# Mutating an antibody Fv against a bacterial HEPN domain protein

The starting design is an antibody Fv that sits across two helices and the neighbouring loops of a bacterial HEPN domain-containing protein.

Target: MSGNEEFAREWLRKAGNDLITARQTLLLPDGPTDTVCFHAQQAVEKSLKGLLTYHGISFQKIHNLLVLLDLLLDSINDLVALREQFALLNGYSVEARYPGDYVEPTRNEAQEAVKVAEKVLEIAWEKMR

Starting design: VH: QVQLQESGAELVRPGASVKLSCKASGYTFTSLRMNWVKQRPGQGLEWIGNIYIDDGVTNYNQKFKDKATLTVDKSSNTAYIQLSSPTSEDSAVYYCTRRFNNSAYWGQGTTLTVSA VL: DIQLTQSPALMSASPGEKVTMTCSASSSVILLYWYQQKPRSSPKPWIYLADTLQSGVPARFSGSGSGTSYSLTISSMEAEDAATYYCQQTENGLWTFGGGTKLELK

Co-folded model of the target and the binder:
Amino acid sequence: MSGNEEFAREWLRKAGNDLITARQTLLLPDGPTDTVCFHAQQAVEKSLKGLLTYHGISFQKIHNLLVLLDLLLDSINDLVALREQFALLNGYSVEARYPGDYVEPTRNEAQEAVKVAEKVLEIAWEKMR
Amino acid sequence: QVQLQESGAELVRPGASVKLSCKASGYTFTSLRMNWVKQRPGQGLEWIGNIYIDDGVTNYNQKFKDKATLTVDKSSNTAYIQLSSPTSEDSAVYYCTRRFNNSAYWGQGTTLTVSA
Amino acid sequence: DIQLTQSPALMSASPGEKVTMTCSASSSVILLYWYQQKPRSSPKPWIYLADTLQSGVPARFSGSGSGTSYSLTISSMEAEDAATYYCQQTENGLWTFGGGTKLELK
């Protein structure tokens, strides 16, 4: 296993931890949906970084999911259909938590965020098998 | 390290289909998309399209959709561009190029001349 | 389809002069690159992600901008900088080049 492949799989393991956290929080009847969406966004970000690492693409200090996706499209085409979902997930960053600007995600929005994260991580692992 | 070797110069008559090649070497398995770029003498760069070498999926600039056909031979790491019904407007240098690790690698270019 | 407009199309500069050229996009762009091309040569990657110099590019070069407005600046022109410069964007795997700025030594 090359160093890039080893680092890529570590990114996906960390993404898996975020996904576990999002799923468990979503199961709580009164669980914070903003926390669910944050961890779903983190899972997608880390999955994309894993794929970029696997393909030898630098992404230093890049957190915007659309930028990460467009960099990845230099190598693979599998995630292009999720672009709109990634645009939505970008809105769940910690930076959007100022009072007055904050709108808590609905439970449906949190469920959809988790589904997107699950799909991205599944595709990422499939690309590294 | 990464090298893109293009086929040699071509002189063709109008209407005679032509196929140019770009062989990639020094690749890691992780980078599989090839772009094609046209440049007429004294003119700018025009993106024609790209192809994913692994699965053959293509994207085309709409301007070239009926002119260019991109294909790949995965076993030889070679990408091809075929130009249908060439005219004098197709006389140009054709580059293959790919982006990798925030850089870009370019072939040396293939000059195509379509005789009037 | 995003259009990239480079200005000026042609310019001259004497050694030591500051040079600035621009790249305007018809709609917002995320990934923006610059290339340098000399006669009878392939384009060379020059600046990536709008503002980061490729390895080996002299420190007198800089890039800036965001959204629809980008620029390439040479703080002090040198003879070897005479070339044509292209901006390029990518979105969803589709590329667009600007028309180029030809920079000549005066």
């Amino acid at each position: 296993m090359s160093g890039n492949e080893e680092f890529a799989r570590e990114w996906l393991r960390k993404a898996g931890n975020d996904l576990i956290t999002a799923r468990q929080t979503l199961l709580l009847p009164d669980g914070p949906t903003d926390t669910v969406c944050f961890h779903a966004q983190q899972a997608v970000e880390k999955s994309l970084k894993g794929l970029l690492t696997y393909h030898g693409i630098s992404f230093q200090k890049i957190h915007n999911l659309l930028v990460l996706l467009d960099l990845l499209l230099d190598s693979i085409n599998d995630l292009v259909a999720l672009r709109e979902q990634f645009a939505l997930l970008n809105g769940y960053s910690v930076e959007a938590r100022y009072p007055g600007d904050y709108v808590e995600p609905t439970r449906n929005e949190a469920q959809e965020a988790v589904k997107v994260a699950e799909k991205v991580l599944e595709i990422a692992w499939e690309k590294m098998r | 390290q990464v090298q893109l070797q293009e086929s040699g110069a071509e002189l063709v008559r109008p209407g005679a289909s032509v196929k140019l090649s770009c062989k990639a070497s020094g690749y890691t398995f992780t980078s599989l998309r090839m772009n094609w770029v046209k440049q007429r003498p004294g003119q700018g760069l025009e993106w024609i399209g790209n192809i994913y070498i692994d699965d053959g999926v293509t994207n085309y600039n709409q301007k070239f959709k009926d002119k260019a056909t991109l294909t790949v031979d995965k076993s030889s790491n070679t990408a091809y561009i075929q130009l249908s019904s060439p005219t004098s407007e197709d006389s140009a240098v054709y580059y293959c190029t790919r982006r990798f690790n925030n850089s870009a690698y370019w072939g040396q270019g293939t000059t195509l001349t379509v005789s009037a | 389809d995003i259009q990239l407009t480079q200005s000026p199309a042609l310019m001259s500069a004497s050694p030591g002069e500051k040079v600035t050229m621009t790249c305007s996009a018809s709609s917002s762009v995320i990934l923006l690159y610059w290339y340098q091309q000399k006669p009878r040569s392939s384009p060379k990657p020059w600046i990536y992600l709008a503002d980061t110099l490729q390895s080996g590019v002299p420190a007198r070069f800089s890039g800036s901008g965001s959204g629809t407005s980008y620029s390439l600046t040479i703080s002090s022109m040198e003879a070897e900088d005479a070339a044509t410069y292209y901006c390029q964007q990518t979105e969803n795997g589709l590329w667009t080049f600007g028309g180029g700025t030809k920079l000549e030594l005066k």

Binder residues carry H: (heavy chain) or L: (light chain) and are numbered sequentially along each chain; target residues have no prefix. Every structure and outcome here is a computational prediction, not a measurement.

H:Arg33 forms a salt bridge with Asp74 and, like H:Tyr52, hydrogen-bonds to the Leu73 backbone. H:Tyr52 also lies against Leu73 and the Ser75–Asn77 loop, while H:Asn102 reaches the Ser58 backbone. L:Ile30 and L:Leu31 rest on the helix bearing Val67, Asp70 and Leu71, and L:Glu91 and L:Asn92 engage Arg83.

Each mutant is built on and compared with the incumbent, the best design so far.

## L:Leu31→Tyr

Q: This CDR-L1 leucine rests on Asp70 and Leu71. How does tyrosine fare?

A: Predicted affinity falls sharply, and no reliable pose emerges. The ring is probably too bulky to sit against the helix.

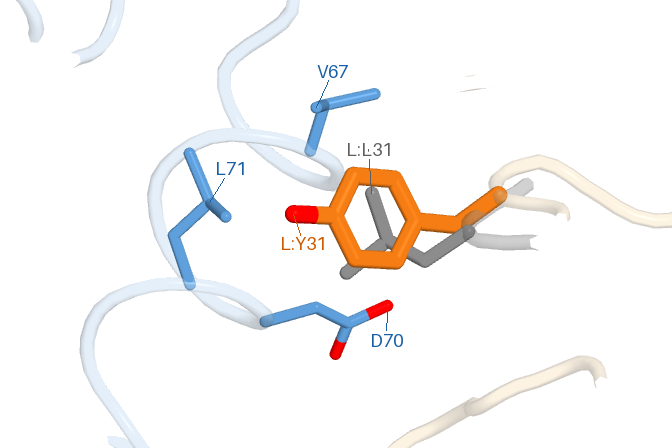
L:Leu31→Tyr near Val67, Asp70 and Leu71, with the old side chain gray, the new one orange and target residues blue. Here and below, any dashes link polar atoms that lie close in one sampled model; the discussion ignores those that don't recur across predictions.

## L:Asn92→Arg

Q: In CDR-L3, this asparagine hydrogen-bonds to Arg83 and, through its backbone, to Asp70. What does arginine do?

A: It is predicted to diminish binding. Both hydrogen bonds disappear, and its positive charge lands beside Arg83, which likely repels it.

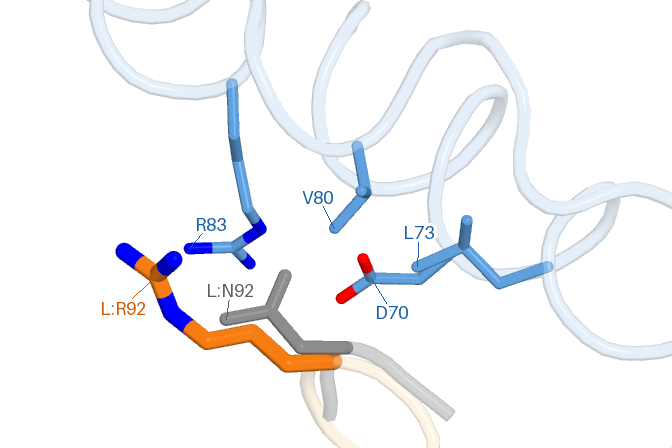
L:Asn92→Arg with Asp70, Leu73, Val80 and Arg83.

## L:Asn92→Phe

Q: What if phenylalanine replaces the same partner of Asp70 and Arg83?

A: The mutation is predicted to be neutral and is not kept. The backbone bond to Asp70 survives and the ring meets Leu66, Asp70 and Leu73, perhaps making up for the lost Arg83 contact.

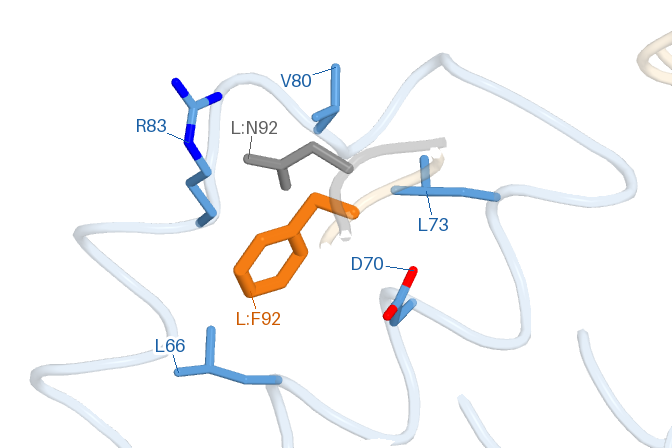
L:Asn92→Phe among Leu66, Asp70, Leu73, Val80 and Arg83.

## H:Tyr52→His / L:Glu91→Trp

Q: The CDR-H2 tyrosine covers Leu73 through Asn77, skipping Asp74, and the glutamate pairs with Arg83. What happens when both change?

A: Predicted affinity decreases, with no trustworthy pose. Tryptophan cannot form the salt bridge and histidine offers less nonpolar surface, so either could be responsible.

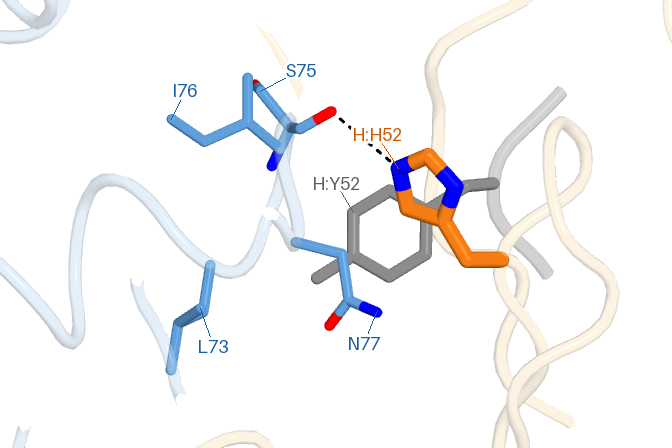
H:Tyr52→His beside Leu73, Ser75, Ile76 and Asn77.

## H:Val57→Ser / L:Gly93→Leu

Q: The CDR-H2 valine only grazes Asn77, as the CDR-L3 glycine does Leu73. How do serine and leucine compare?

A: Together they are predicted to boost binding, and this mutant becomes the incumbent. H:Ser57 hydrogen-bonds to Asn77 and L:Leu93 nestles against Leu73. Each suits its neighbour's chemistry, though their separate contributions are unknown.

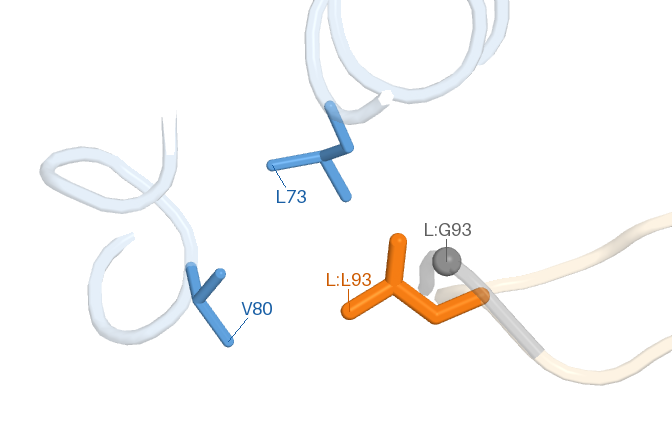
L:Gly93→Leu next to Leu73 and Val80.

## H:Tyr52→Phe

Q: In the incumbent, this tyrosine lies on Ile76 and Asn77. What does removing its hydroxyl do?

A: Predicted affinity is higher, and the mutation is carried forward. The ring now also contacts Ser75, and H:Thr30 meets His55. A fully nonpolar ring seems to settle better on this loop.

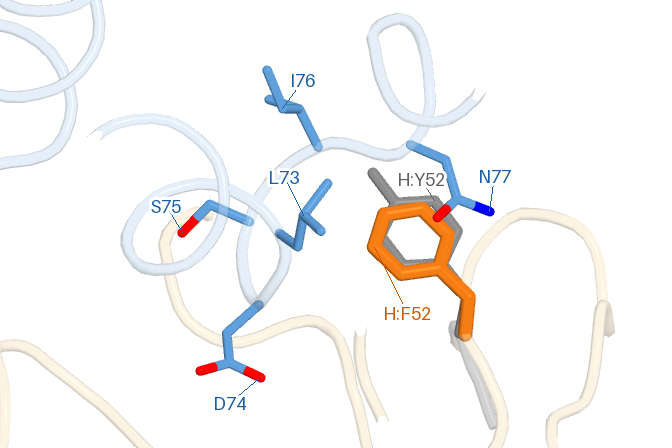
H:Tyr52→Phe along Leu73 through Asn77.

## H:Ala104→Tyr

Q: This CDR-H3 alanine makes no consistent contact with the target. What about a tyrosine?

A: Predicted affinity is essentially unchanged, so the incumbent stays. The tyrosine touches and hydrogen-bonds to Asp74, and H:Arg33 gains a salt bridge there. H:Asn101, however, loses its bond to the Ser58 backbone, which may offset the gains.

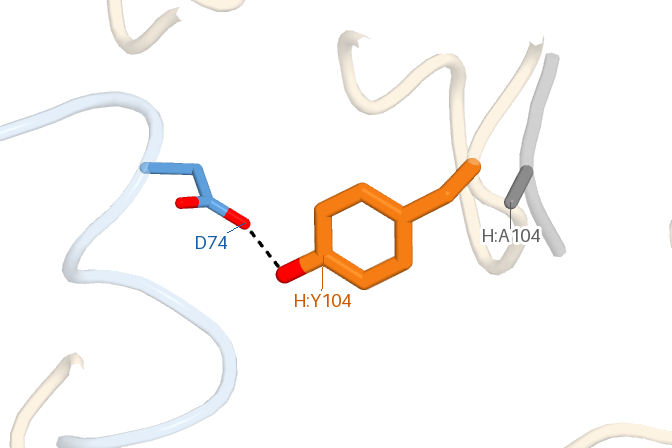
H:Ala104→Tyr with Asp74.

## H:Leu32→Gly / H:Arg99→Pro

Q: The CDR-H1 leucine shares a backbone hydrogen bond with Asp74, which the CDR-H3 arginine just brushes. What follows from glycine and proline?

A: The pair is predicted to be strongly deleterious and yields no dependable pose. Glycine loosens a backbone and proline constrains it, so either might distort the loops facing Asp74.

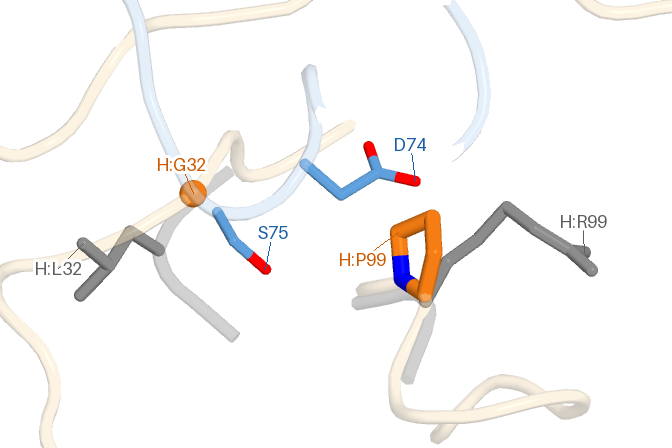
H:Leu32→Gly / H:Arg99→Pro laid onto the incumbent's pose, near Asp74 and Ser75.

## H:Thr30→Ile / L:Leu31→Phe

Q: The threonine touches His55 and bonds through its backbone to Ser75, while the leucine rests on Asp70 and Leu71. How does this pair of substitutions fare?

A: Predicted affinity is far lower, and the pose is uncertain. The result echoes tyrosine at L:31, again suggesting crowding, although losing the threonine may also matter.

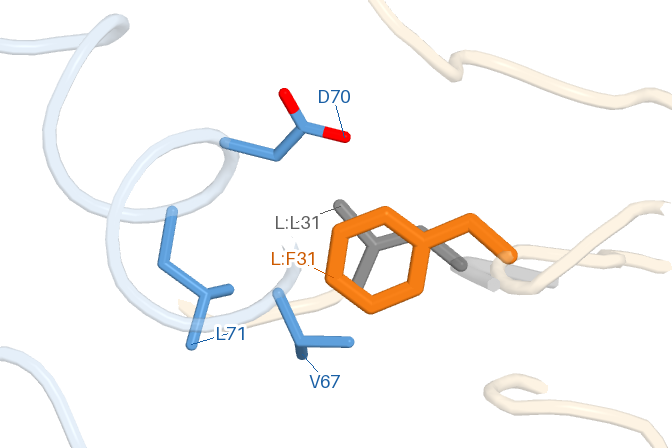
L:Leu31→Phe beside Val67, Asp70 and Leu71.

## H:Ser31→Met / H:Arg33→Tyr

Q: The serine skims Asp74; the arginine hydrogen-bonds to Asn77 and the backbones of Leu73 and Asp74. What do methionine and tyrosine bring?

A: They are predicted to diminish binding greatly, leaving no credible pose. Losing the arginine's charge and bonding network is a plausible cause, but methionine could share the blame.

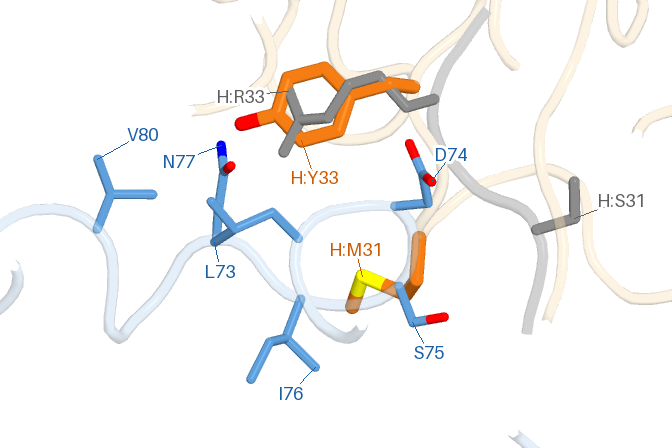
H:Ser31→Met / H:Arg33→Tyr laid onto the incumbent's pose, with Leu73 through Asn77 and Val80.

## H:Ser31→Gln

Q: What if only that serine, at the edge of Asp74, changes to glutamine?

A: Predicted affinity decreases. Glutamine makes only glancing contact with Ser75 and Lys127, while H:Thr30 loses His55 and Ser75, and H:Leu32 loses its bond to Asp74. The longer side chain appears to nudge CDR-H1 out of place.

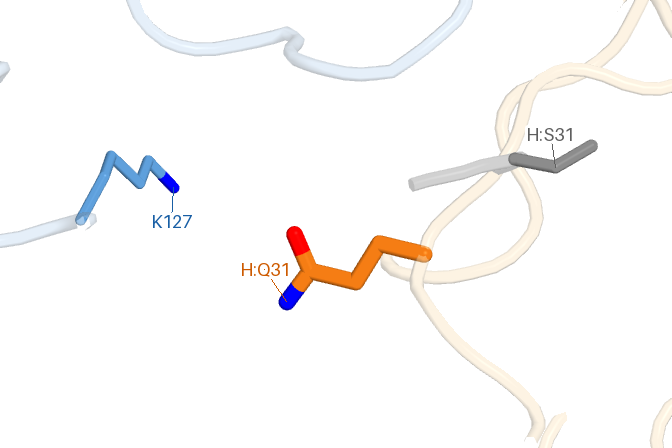
H:Ser31→Gln near Lys127, with the incumbent laid onto the mutant's pose.

## L:Tyr48→His

Q: This framework tyrosine only just reaches Gln60. Does histidine make a difference?

A: The mutation is predicted to be deleterious. Histidine finds no lasting target contact. H:Asn102 picks up Gly56 and Ile57, but H:Thr30 and H:Leu32 lose their holds, so the tyrosine may help position the binder indirectly.

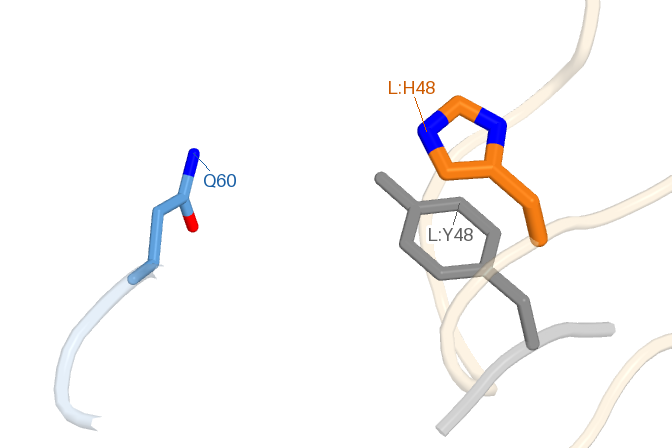
L:Tyr48→His with Gln60.

## H:Phe52→Tyr / L:Tyr48→Arg

Q: The phenylalanine covers Ser75, Ile76 and Asn77, and the framework tyrosine grazes Gln60. What happens with tyrosine and arginine in their places?

A: Predicted affinity drops steeply, and the pose shifts. L:Arg48 and H:Arg99 form salt bridges with Asp70, but H:Tyr52 scarcely reaches the loop, and hydrogen bonds to Asn77 and Ser58 are lost. The new charge may pull the binder off its seat, compounding the return to tyrosine.

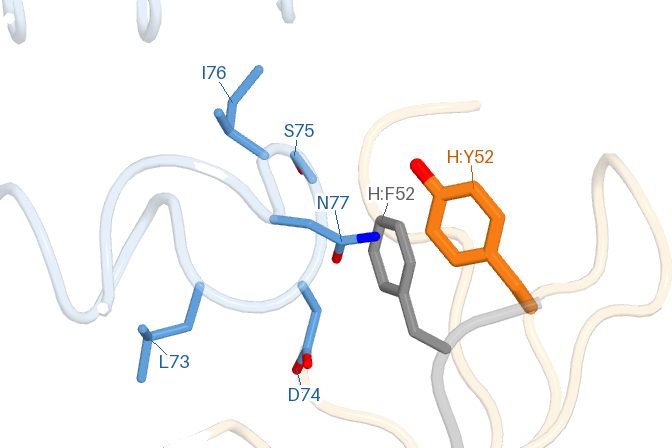
H:Phe52→Tyr along Leu73 through Asn77.

## H:Asp55→Leu

Q: This CDR-H2 aspartate hydrogen-bonds to Asn77. How does leucine do?

A: It is predicted to diminish binding severely, and no convincing pose is found. Leucine is similar in size but cannot accept that bond, suggesting the position needs polarity.

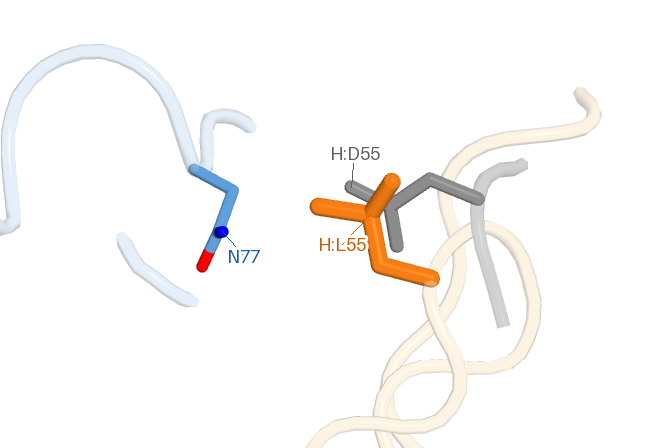
H:Asp55→Leu next to Asn77.

## L:Leu31→Val

Q: What does valine do in place of the leucine on Asp70 and Leu71?

A: Predicted affinity increases, making this the incumbent. Valine sits on Val67 and Asp70. L:Ile30 gives up Val67, while L:Thr90 gains contact with Asp70 and L:Leu93 with Val80. A smaller side chain probably lets the light chain settle closer, consistent with the aromatic results.

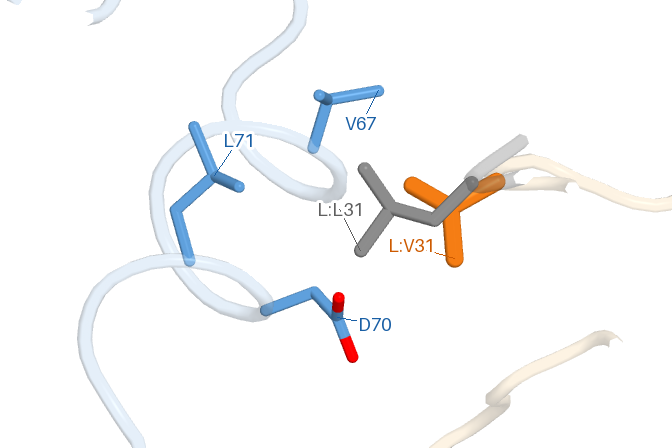
L:Leu31→Val against Val67, Asp70 and Leu71.

## The final design

The best design overall carries H:Tyr52→Phe / H:Val57→Ser / L:Leu31→Val / L:Gly93→Leu. Its predicted affinity is far higher than the starting design's, and its interface is modelled with confidence.

Final design: VH: QVQLQESGAELVRPGASVKLSCKASGYTFTSLRMNWVKQRPGQGLEWIGNIFIDDGSTNYNQKFKDKATLTVDKSSNTAYIQLSSPTSEDSAVYYCTRRFNNSAYWGQGTTLTVSA VL: DIQLTQSPALMSASPGEKVTMTCSASSSVIVLYWYQQKPRSSPKPWIYLADTLQSGVPARFSGSGSGTSYSLTISSMEAEDAATYYCQQTENLLWTFGGGTKLELK

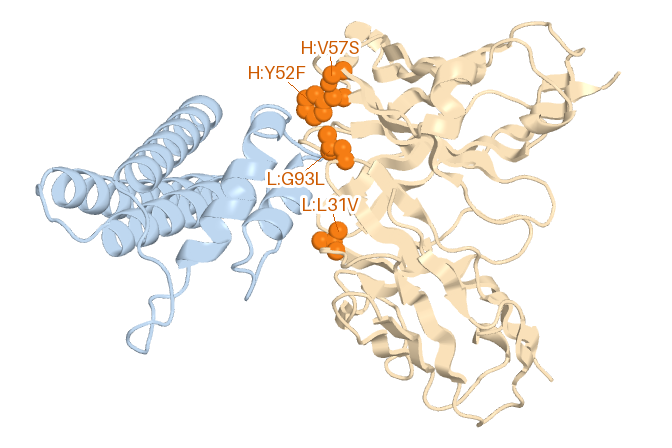
The final complex, with the target pale blue, the binder pale orange and side chains that differ from the start as orange spheres.

## What this target wants

Along the Asp74–Asn77 loop, the predictions favor a nonpolar ring at H:52 and hydrogen-bonding partners for Asn77 at H:Arg33, H:Asp55 and H:Ser57. They also favor a small residue at H:31, with H:Thr30 and H:Leu32 undisturbed so their backbones can grip the loop. In the final model, H:Arg99 pairs with Asp70 and Asp74, while H:Asn101 and H:Asn102 hold the Ser58 backbone.

On the helices, the favored arrangement is a compact hydrophobic residue at L:31, leucine at L:93 against Leu73 and Val80, and glutamate at L:91 facing Arg83. L:92 accepts asparagine or phenylalanine.

The predictions argue against aromatics at L:31, positive charge beside Arg83, a hydrophobic residue at H:55 and replacing the framework's L:Tyr48. Glycine at H:32 with proline at H:99 is also disfavored. Extra salt bridges or hydrogen bonds bring no predicted gain in the mutants where existing anchors slip.